# Nanobody loop chemistry at a strand edge of a cell division inhibitor

An exposed β-strand poses a double chemical problem. Its backbone needs hydrogen-bond partners to replace water, while the side chains around it need a surface of matching shape and polarity. On this cell division inhibitor protein from Enterobacteriaceae, those side chains were largely nonpolar, with a glutamate among them, and the binder facing them was a nanobody (VHH).

Target sequence: MKHQHYGTMEVIRQCAVPGTMVKYNDRIYKATANTRGKLTLTNIRENITIRDLVIEIYLDGKGEPLTN

Starting nanobody: EVQLVESGGGLVQPGGSLRLSCAASGRISDFALLAWYRQAPGKGRELVAGIDSGGSTFYADSVKGRFTISRDNAKNTLYLQMNSLRPEDTAVYYCVAAGRLGRYLVLSPNPRYAYWGQGTLVTVSS

Co-folded model of the target and the binder:
Amino acid sequence: MKHQHYGTMEVIRQCAVPGTMVKYNDRIYKATANTRGKLTLTNIRENITIRDLVIEIYLDGKGEPLTN
Amino acid sequence: EVQLVESGGGLVQPGGSLRLSCAASGRISDFALLAWYRQAPGKGRELVAGIDSGGSTFYADSVKGRFTISRDNAKNTLYLQMNSLRPEDTAVYYCVAAGRLGRYLVLSPNPRYAYWGQGTLVTVSS
């Protein structure tokens, strides 16, 4: 049985929409823009841009992508 | 349902080479992304290499310059050429085809979200 448990999965960066919660360098970010091969990530500490083809995203309790 | 079957694993000396193959029961051209993962004893699975439907490739830093992913759509087969093998490359190697979750293309160690083979063991030891 699946219970509300917080995990991650690897997805193709191009598929990330704004609001996707992303794990990068052991930190939590929210995706804010995804254009021209670059994904912009923000959190309380910083804004960064990444070009990784495969990214790690957080899942909700149903195993679906977590969005904010 | 898609079945993926890996082969080509075995025992090899450091510095040696192996070529892994992954035969698919369906057309591999139907998948936007194919990949190899590996799992060493006592560790989690890690992504080794991937190739998209347009032929673009990517590699983990630990294998860049040594490993080459390729595919043959006519034979429905994904390959991993492994050169200059090191003891730390010892692992079970898995062929993975990306699944879909809504608009996302997913490569995941959880088989609910991606298609996985059974794995082939590579041992690099003197």

All structures were models, and whether a swap strengthened binding, weakened it or left it alone was decided by computation, not by measurement. Each candidate was compared with the template, meaning the best design up to that point. Numbering ran sequentially along each chain and followed no antibody scheme.

In the starting model, the nanobody's CDR3 loop lay along the target strand, with backbone hydrogen bonds from binder L105 to target I12 and from binder L107 to target E10. CDR1, CDR2 and the framework supplied further contacts.

## CDR3 around target M9 and V17

The first candidate, R103→N in CDR3, left predicted binding about the same. Arginine had rested against target V17, whereas the shorter asparagine only grazed target C15, and binder L101 lost its contact with target E64. Neither the positive charge nor the long side chain seemed to contribute much. The template kept R103.

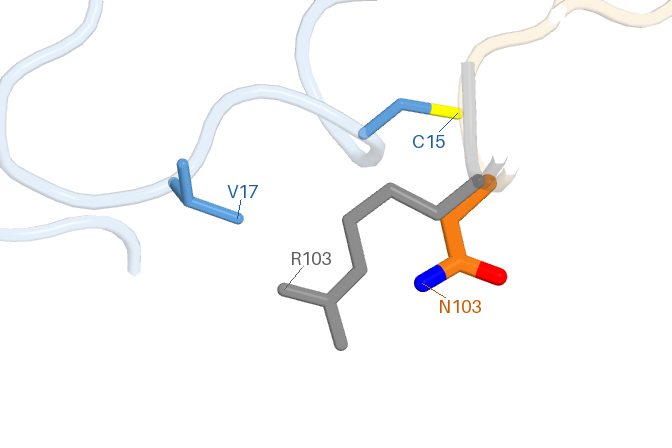
Binder swap R103→N near target C15 and V17, with the old side chain in gray, the new one in orange and target residues in blue. Dashes in these pictures mark polar contacts in a single prediction; the text follows the consensus of the predictions, so the two can differ.

Predicted binding was weaker with L101→P. This CDR3 leucine had lain against target M9, E64 and P65, and the proline candidate could not be placed reliably on the target. Proline has less reach and restricts the backbone, either of which might have disturbed the fit. Leucine stayed.

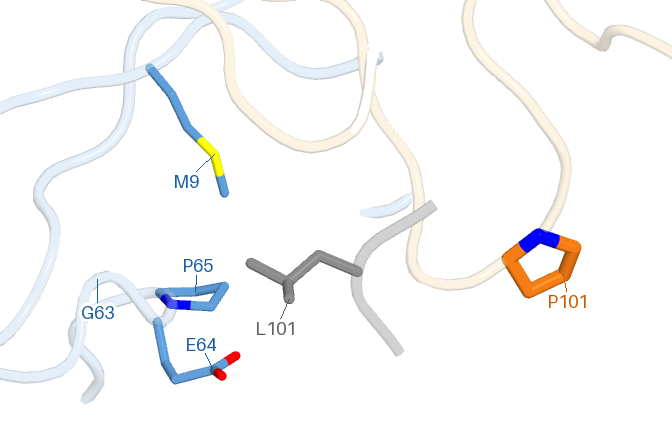
Binder swap L101→P, overlaid on the template's pose, with target M9, G63, E64 and P65.

Y113→Q, late in CDR3, made no appreciable difference to predicted binding. The tyrosine ring had touched target M9, while glutamine found no consistent partner. That suggested the ring's contact was dispensable, perhaps because binder L101 and V106 also covered M9. With nothing gained, the template retained tyrosine.

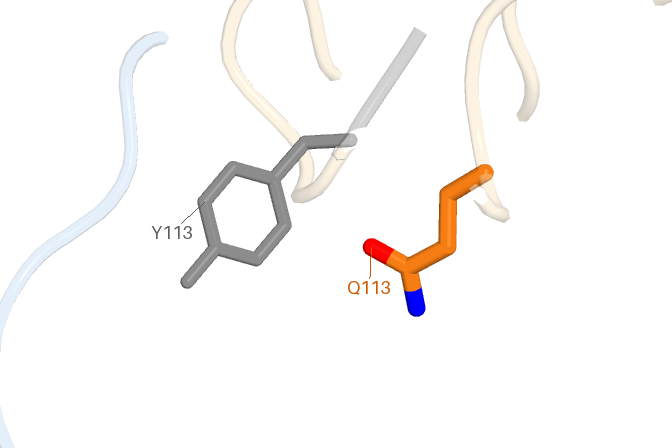
Binder swap Y113→Q, with the old binder overlaid on the new pose and no target residue near enough to draw.

The CDR3 swap V106→D weakened predicted binding and was dropped. Valine had made a nonpolar contact with target M9, and the aspartate candidate had no dependable bound arrangement. Moving a carboxylate out of water and against methionine is costly, and nearby target E10 may have added charge repulsion.

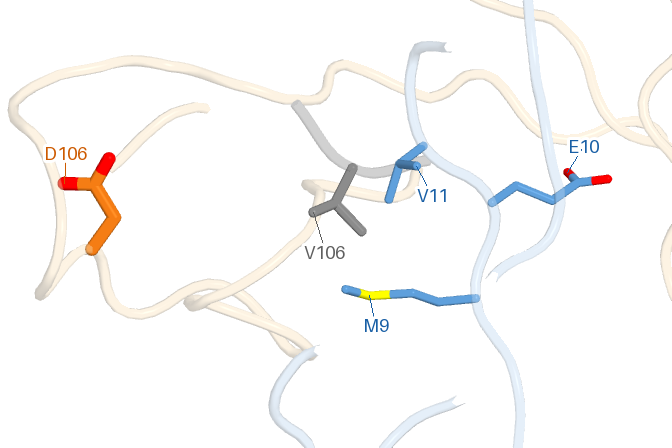
Binder swap V106→D, superimposed on the template's pose, beside target M9, E10 and V11.

With L101→W, predicted binding was also weaker. Leucine's contacts with target M9, E64 and P65 gave way to an uncertain placement of the nanobody. Since both proline and the much larger tryptophan fell short, this position probably needed something close to leucine's size and flexibility as well as nonpolar character. L101 remained.

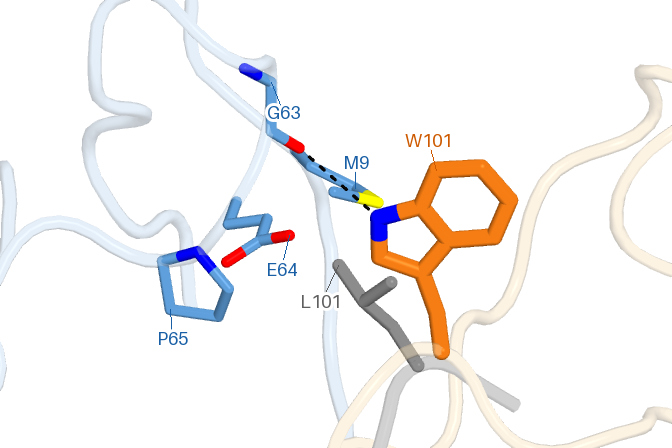
Binder swap L101→W with target M9, G63, E64 and P65.

R103→P gave stronger predicted binding and became the template. Proline met target V17, as arginine had, while binder L101 lost its contact with target E64, so the contacts alone did not explain the gain. One plausible reading was that the ring held CDR3 near its bound shape and reduced the cost of ordering the loop, which neither arginine nor asparagine could do.

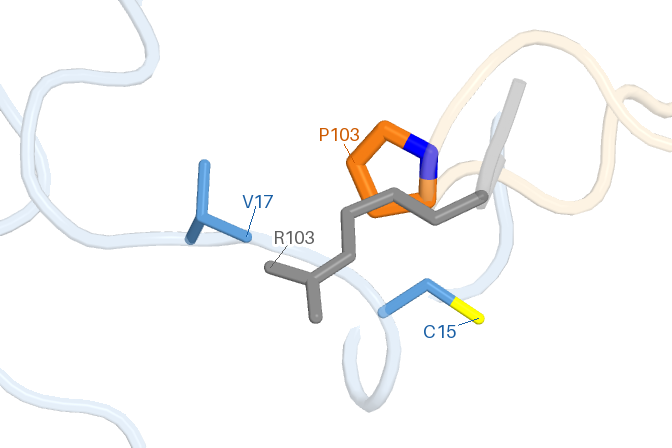
Binder swap R103→P next to target C15 and V17.

## The surface around target I12

On the template carrying P103, the CDR3 swap L107→V strengthened predicted binding. Leucine had formed a backbone hydrogen bond with target E10 and nestled against target E10, I12 and V54. Valine preserved all of this and also touched target V11. Side chains that branch at the β-carbon favor an extended backbone, so valine may have steadied the strand pairing while fitting more closely. V107 was carried forward with P103.

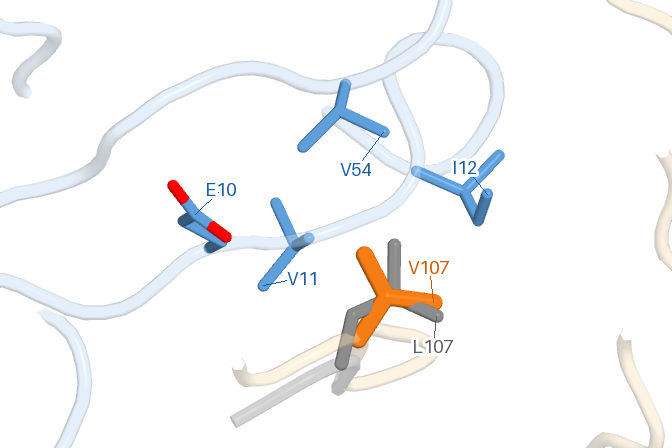
Binder swap L107→V among target E10, V11, I12 and V54.

Predicted binding became far weaker with F58→H in CDR2. The phenylalanine, which had contacted target L53 in the starting model, lay against target I12 and Q14 in this template. Histidine yielded no trustworthy complex. Its smaller, more polar ring was probably a poor cover for the nonpolar surface around I12, and F58 was kept.

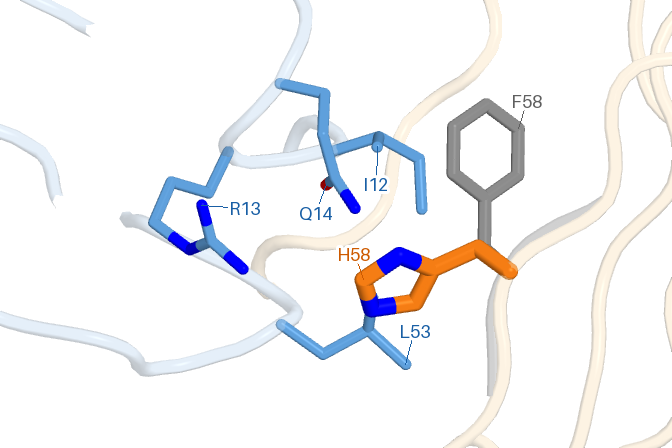
Binder swap F58→H, overlaid on the template's pose, with target I12, R13, Q14 and L53.

## Central CDR3 and the target strand

The candidate bearing Y104→L had much weaker predicted binding and was set aside. This CDR3 tyrosine had sat among target V11, C15, T20, I57 and P65 and formed a hydrogen bond to T20. With leucine, the binding geometry was unresolved. Leucine is hydrophobic but has neither a broad ring nor a hydroxyl, and the swap could not show which loss mattered more.

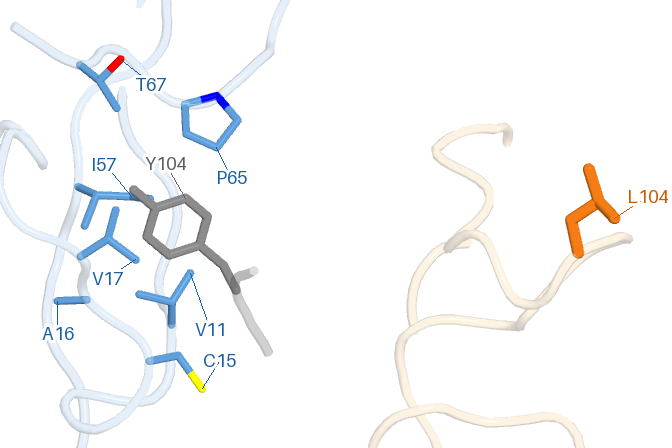
Binder swap Y104→L, placed on the template's pose, with target V11, C15, A16, V17, I57, P65 and T67.

V106→L made predicted binding far weaker. Valine had leaned on target M9, but the leucine candidate could not be positioned with confidence. Leucine is nonpolar too, so the charge argument offered for aspartate could not cover both results. Both replacements lacked β-branching, which suggested that valine's compact shape and strand preference mattered here. The template kept V106.

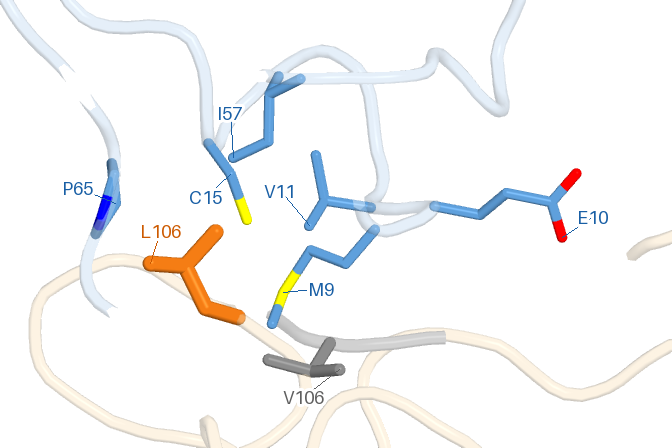
Binder swap V106→L with target M9, E10, V11, C15, I57 and P65.

Much weaker predicted binding followed V107→Y. Valine had combined its backbone bond to target E10 with close contacts to target E10, V11, I12 and V54, whereas tyrosine left the complex poorly defined. The large ring may have been too bulky to let the two backbones meet, consistent with the earlier preference for valine over leucine. Valine stayed.

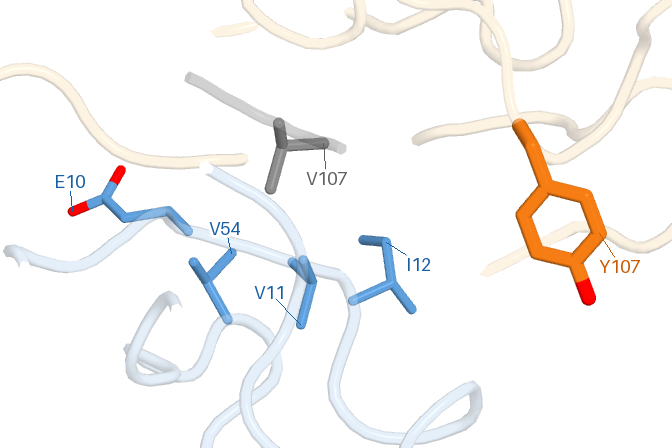
Binder swap V107→Y, superimposed on the template's pose, with target E10, V11, I12 and V54.

At the next CDR3 position, S108→R weakened predicted binding. Serine had only brushed target E10, while arginine formed a hydrogen bond to the backbone of target T8 and lay along target M9. These added contacts did not account for the outcome. Immobilizing and partly dehydrating a long charged side chain may have cost more than they returned. S108 was retained.

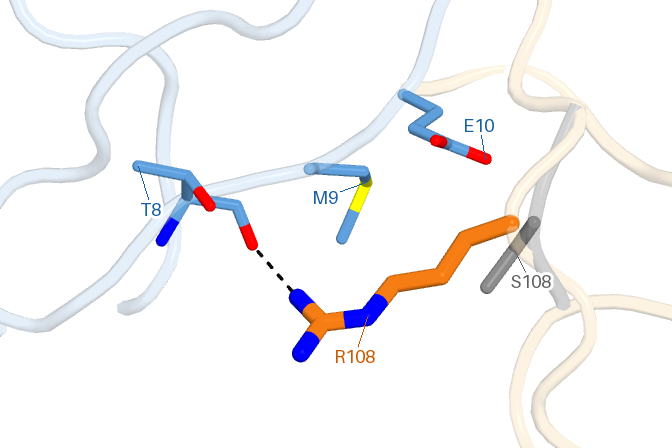
Binder swap S108→R beside target T8, M9 and E10.

## CDR1 and CDR3 along target E10 to V17

For L33→N in CDR1, predicted binding was far weaker, and the swap was discarded. Leucine had made only glancing contact with target I12 in the template, yet the asparagine candidate had no reliable placement. So light a contact did not explain so large a loss. Leucine might also have supported the nanobody's own loops, although the interface contacts could not establish that.

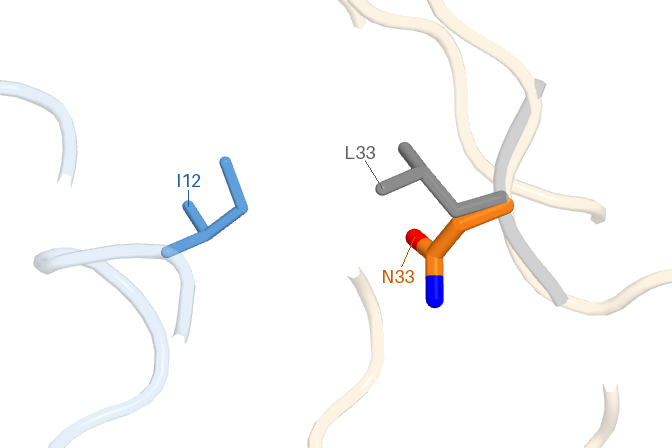
Binder swap L33→N, overlaid on the template's pose, near target I12.

In CDR3, P103→S led to weaker predicted binding. Proline's contact with target V17 disappeared, and serine merely skimmed target C15, much as asparagine had. Arginine had reached V17 without outperforming asparagine, so backbone restraint remained the likelier reason for proline's advantage over all three. The template held on to P103.

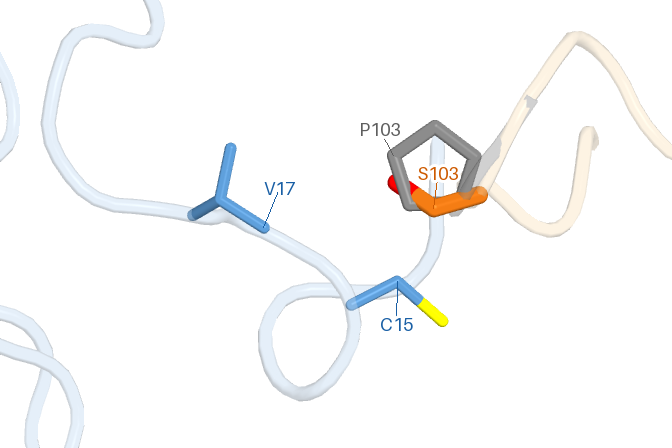
Binder swap P103→S with target C15 and V17.

Y104→N greatly weakened predicted binding. In place of tyrosine's hydrogen bond to target T20 and its fit among target V11, C15, I57 and P65, there was no well-defined complex. Asparagine can form hydrogen bonds but is short and offers little nonpolar surface. Together with the leucine result, this implied that the pocket favored tyrosine's combination of reach, ring and polar tip. Y104 stayed.

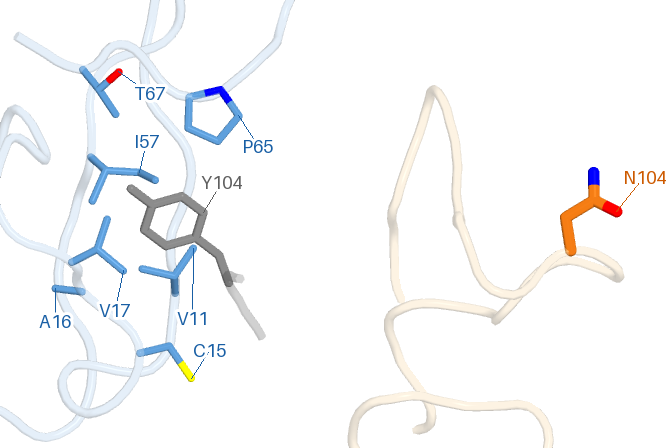
Binder swap Y104→N, placed on the template's pose, with target V11, C15, A16, V17, I57, P65 and T67.

Predicted binding was likewise much weaker after V107→N, which was not kept. Valine's backbone bond to target E10 and its contacts with target E10, V11, I12 and V54 could not be confirmed for asparagine, because the placement was uncertain. Asparagine is close to valine in size, so bulk was an unlikely cause. Its polar amide and lower strand preference probably suited this largely nonpolar patch poorly.

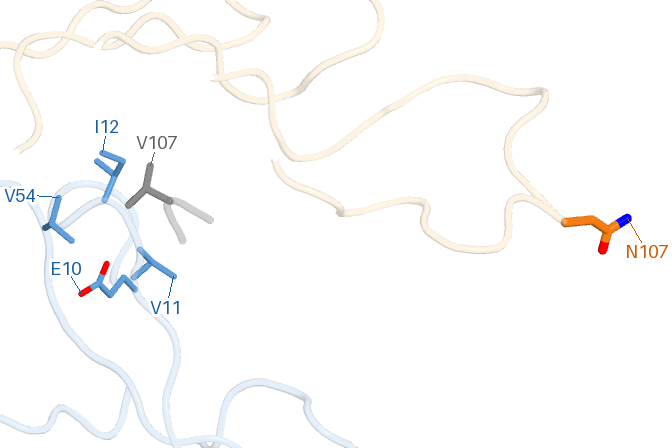
Binder swap V107→N, superimposed on the template's pose, with target E10, V11, I12 and V54.

The CDR3 swap L105→I made predicted binding far stronger and was carried forward. Like leucine, isoleucine formed a backbone hydrogen bond with target I12 and sat against target I12 and C15. Elsewhere, binder F58 regained contact with target L53. The unchanged local contacts did not explain the size of the gain. Moving the branch to the β-carbon may have stabilized the paired strand, as proposed for V107, and let the nanobody settle more favorably.

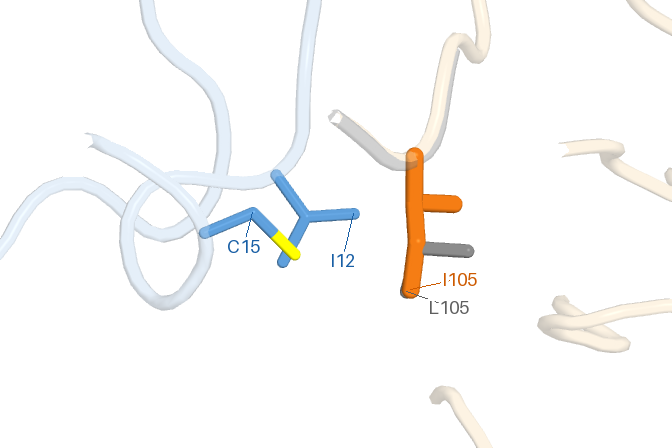
Binder swap L105→I against target I12 and C15.

## The whole interface

The best design of the series combined R103→P, L105→I and L107→V. Its predicted binding was far stronger than that of the starting nanobody, and its interface was modelled with confidence.

Final nanobody: EVQLVESGGGLVQPGGSLRLSCAASGRISDFALLAWYRQAPGKGRELVAGIDSGGSTFYADSVKGRFTISRDNAKNTLYLQMNSLRPEDTAVYYCVAAGRLGPYIVVSPNPRYAYWGQGTLVTVSS

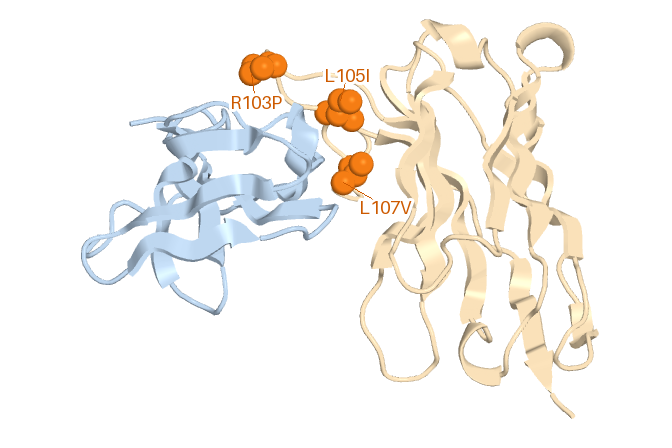
The whole final complex, with the target in pale blue, the binder in pale orange and the side chains that differ from the start as orange spheres.

In this model, binder I105 paired with the backbone of target I12, and binder V107 and S108 with that of target E10. From the nanobody framework, R45 formed a salt bridge with target E10 and L47 covered target V54. Neither framework position was varied, so their importance remained untested.

Above all, the predictions favored a CDR3 that paired with the target strand through nonpolar, β-branched residues: isoleucine at binder position 105 and valine at 106 and 107. Just ahead of that stretch, they favored proline at 103, beside target V17, and tyrosine at 104, filling a largely nonpolar pocket and bonding to target T20. Around this core, binder L33, F58 and L101 were best left in place and serine was preferred to arginine at 108, while position 113 tolerated glutamine. The changes to avoid, by these predictions, were polar or charged side chains at binder positions 33, 58, 106 and 107, extra bulk at 101, 106 and 107, proline at 101, and smaller substitutes for the tyrosine at 104.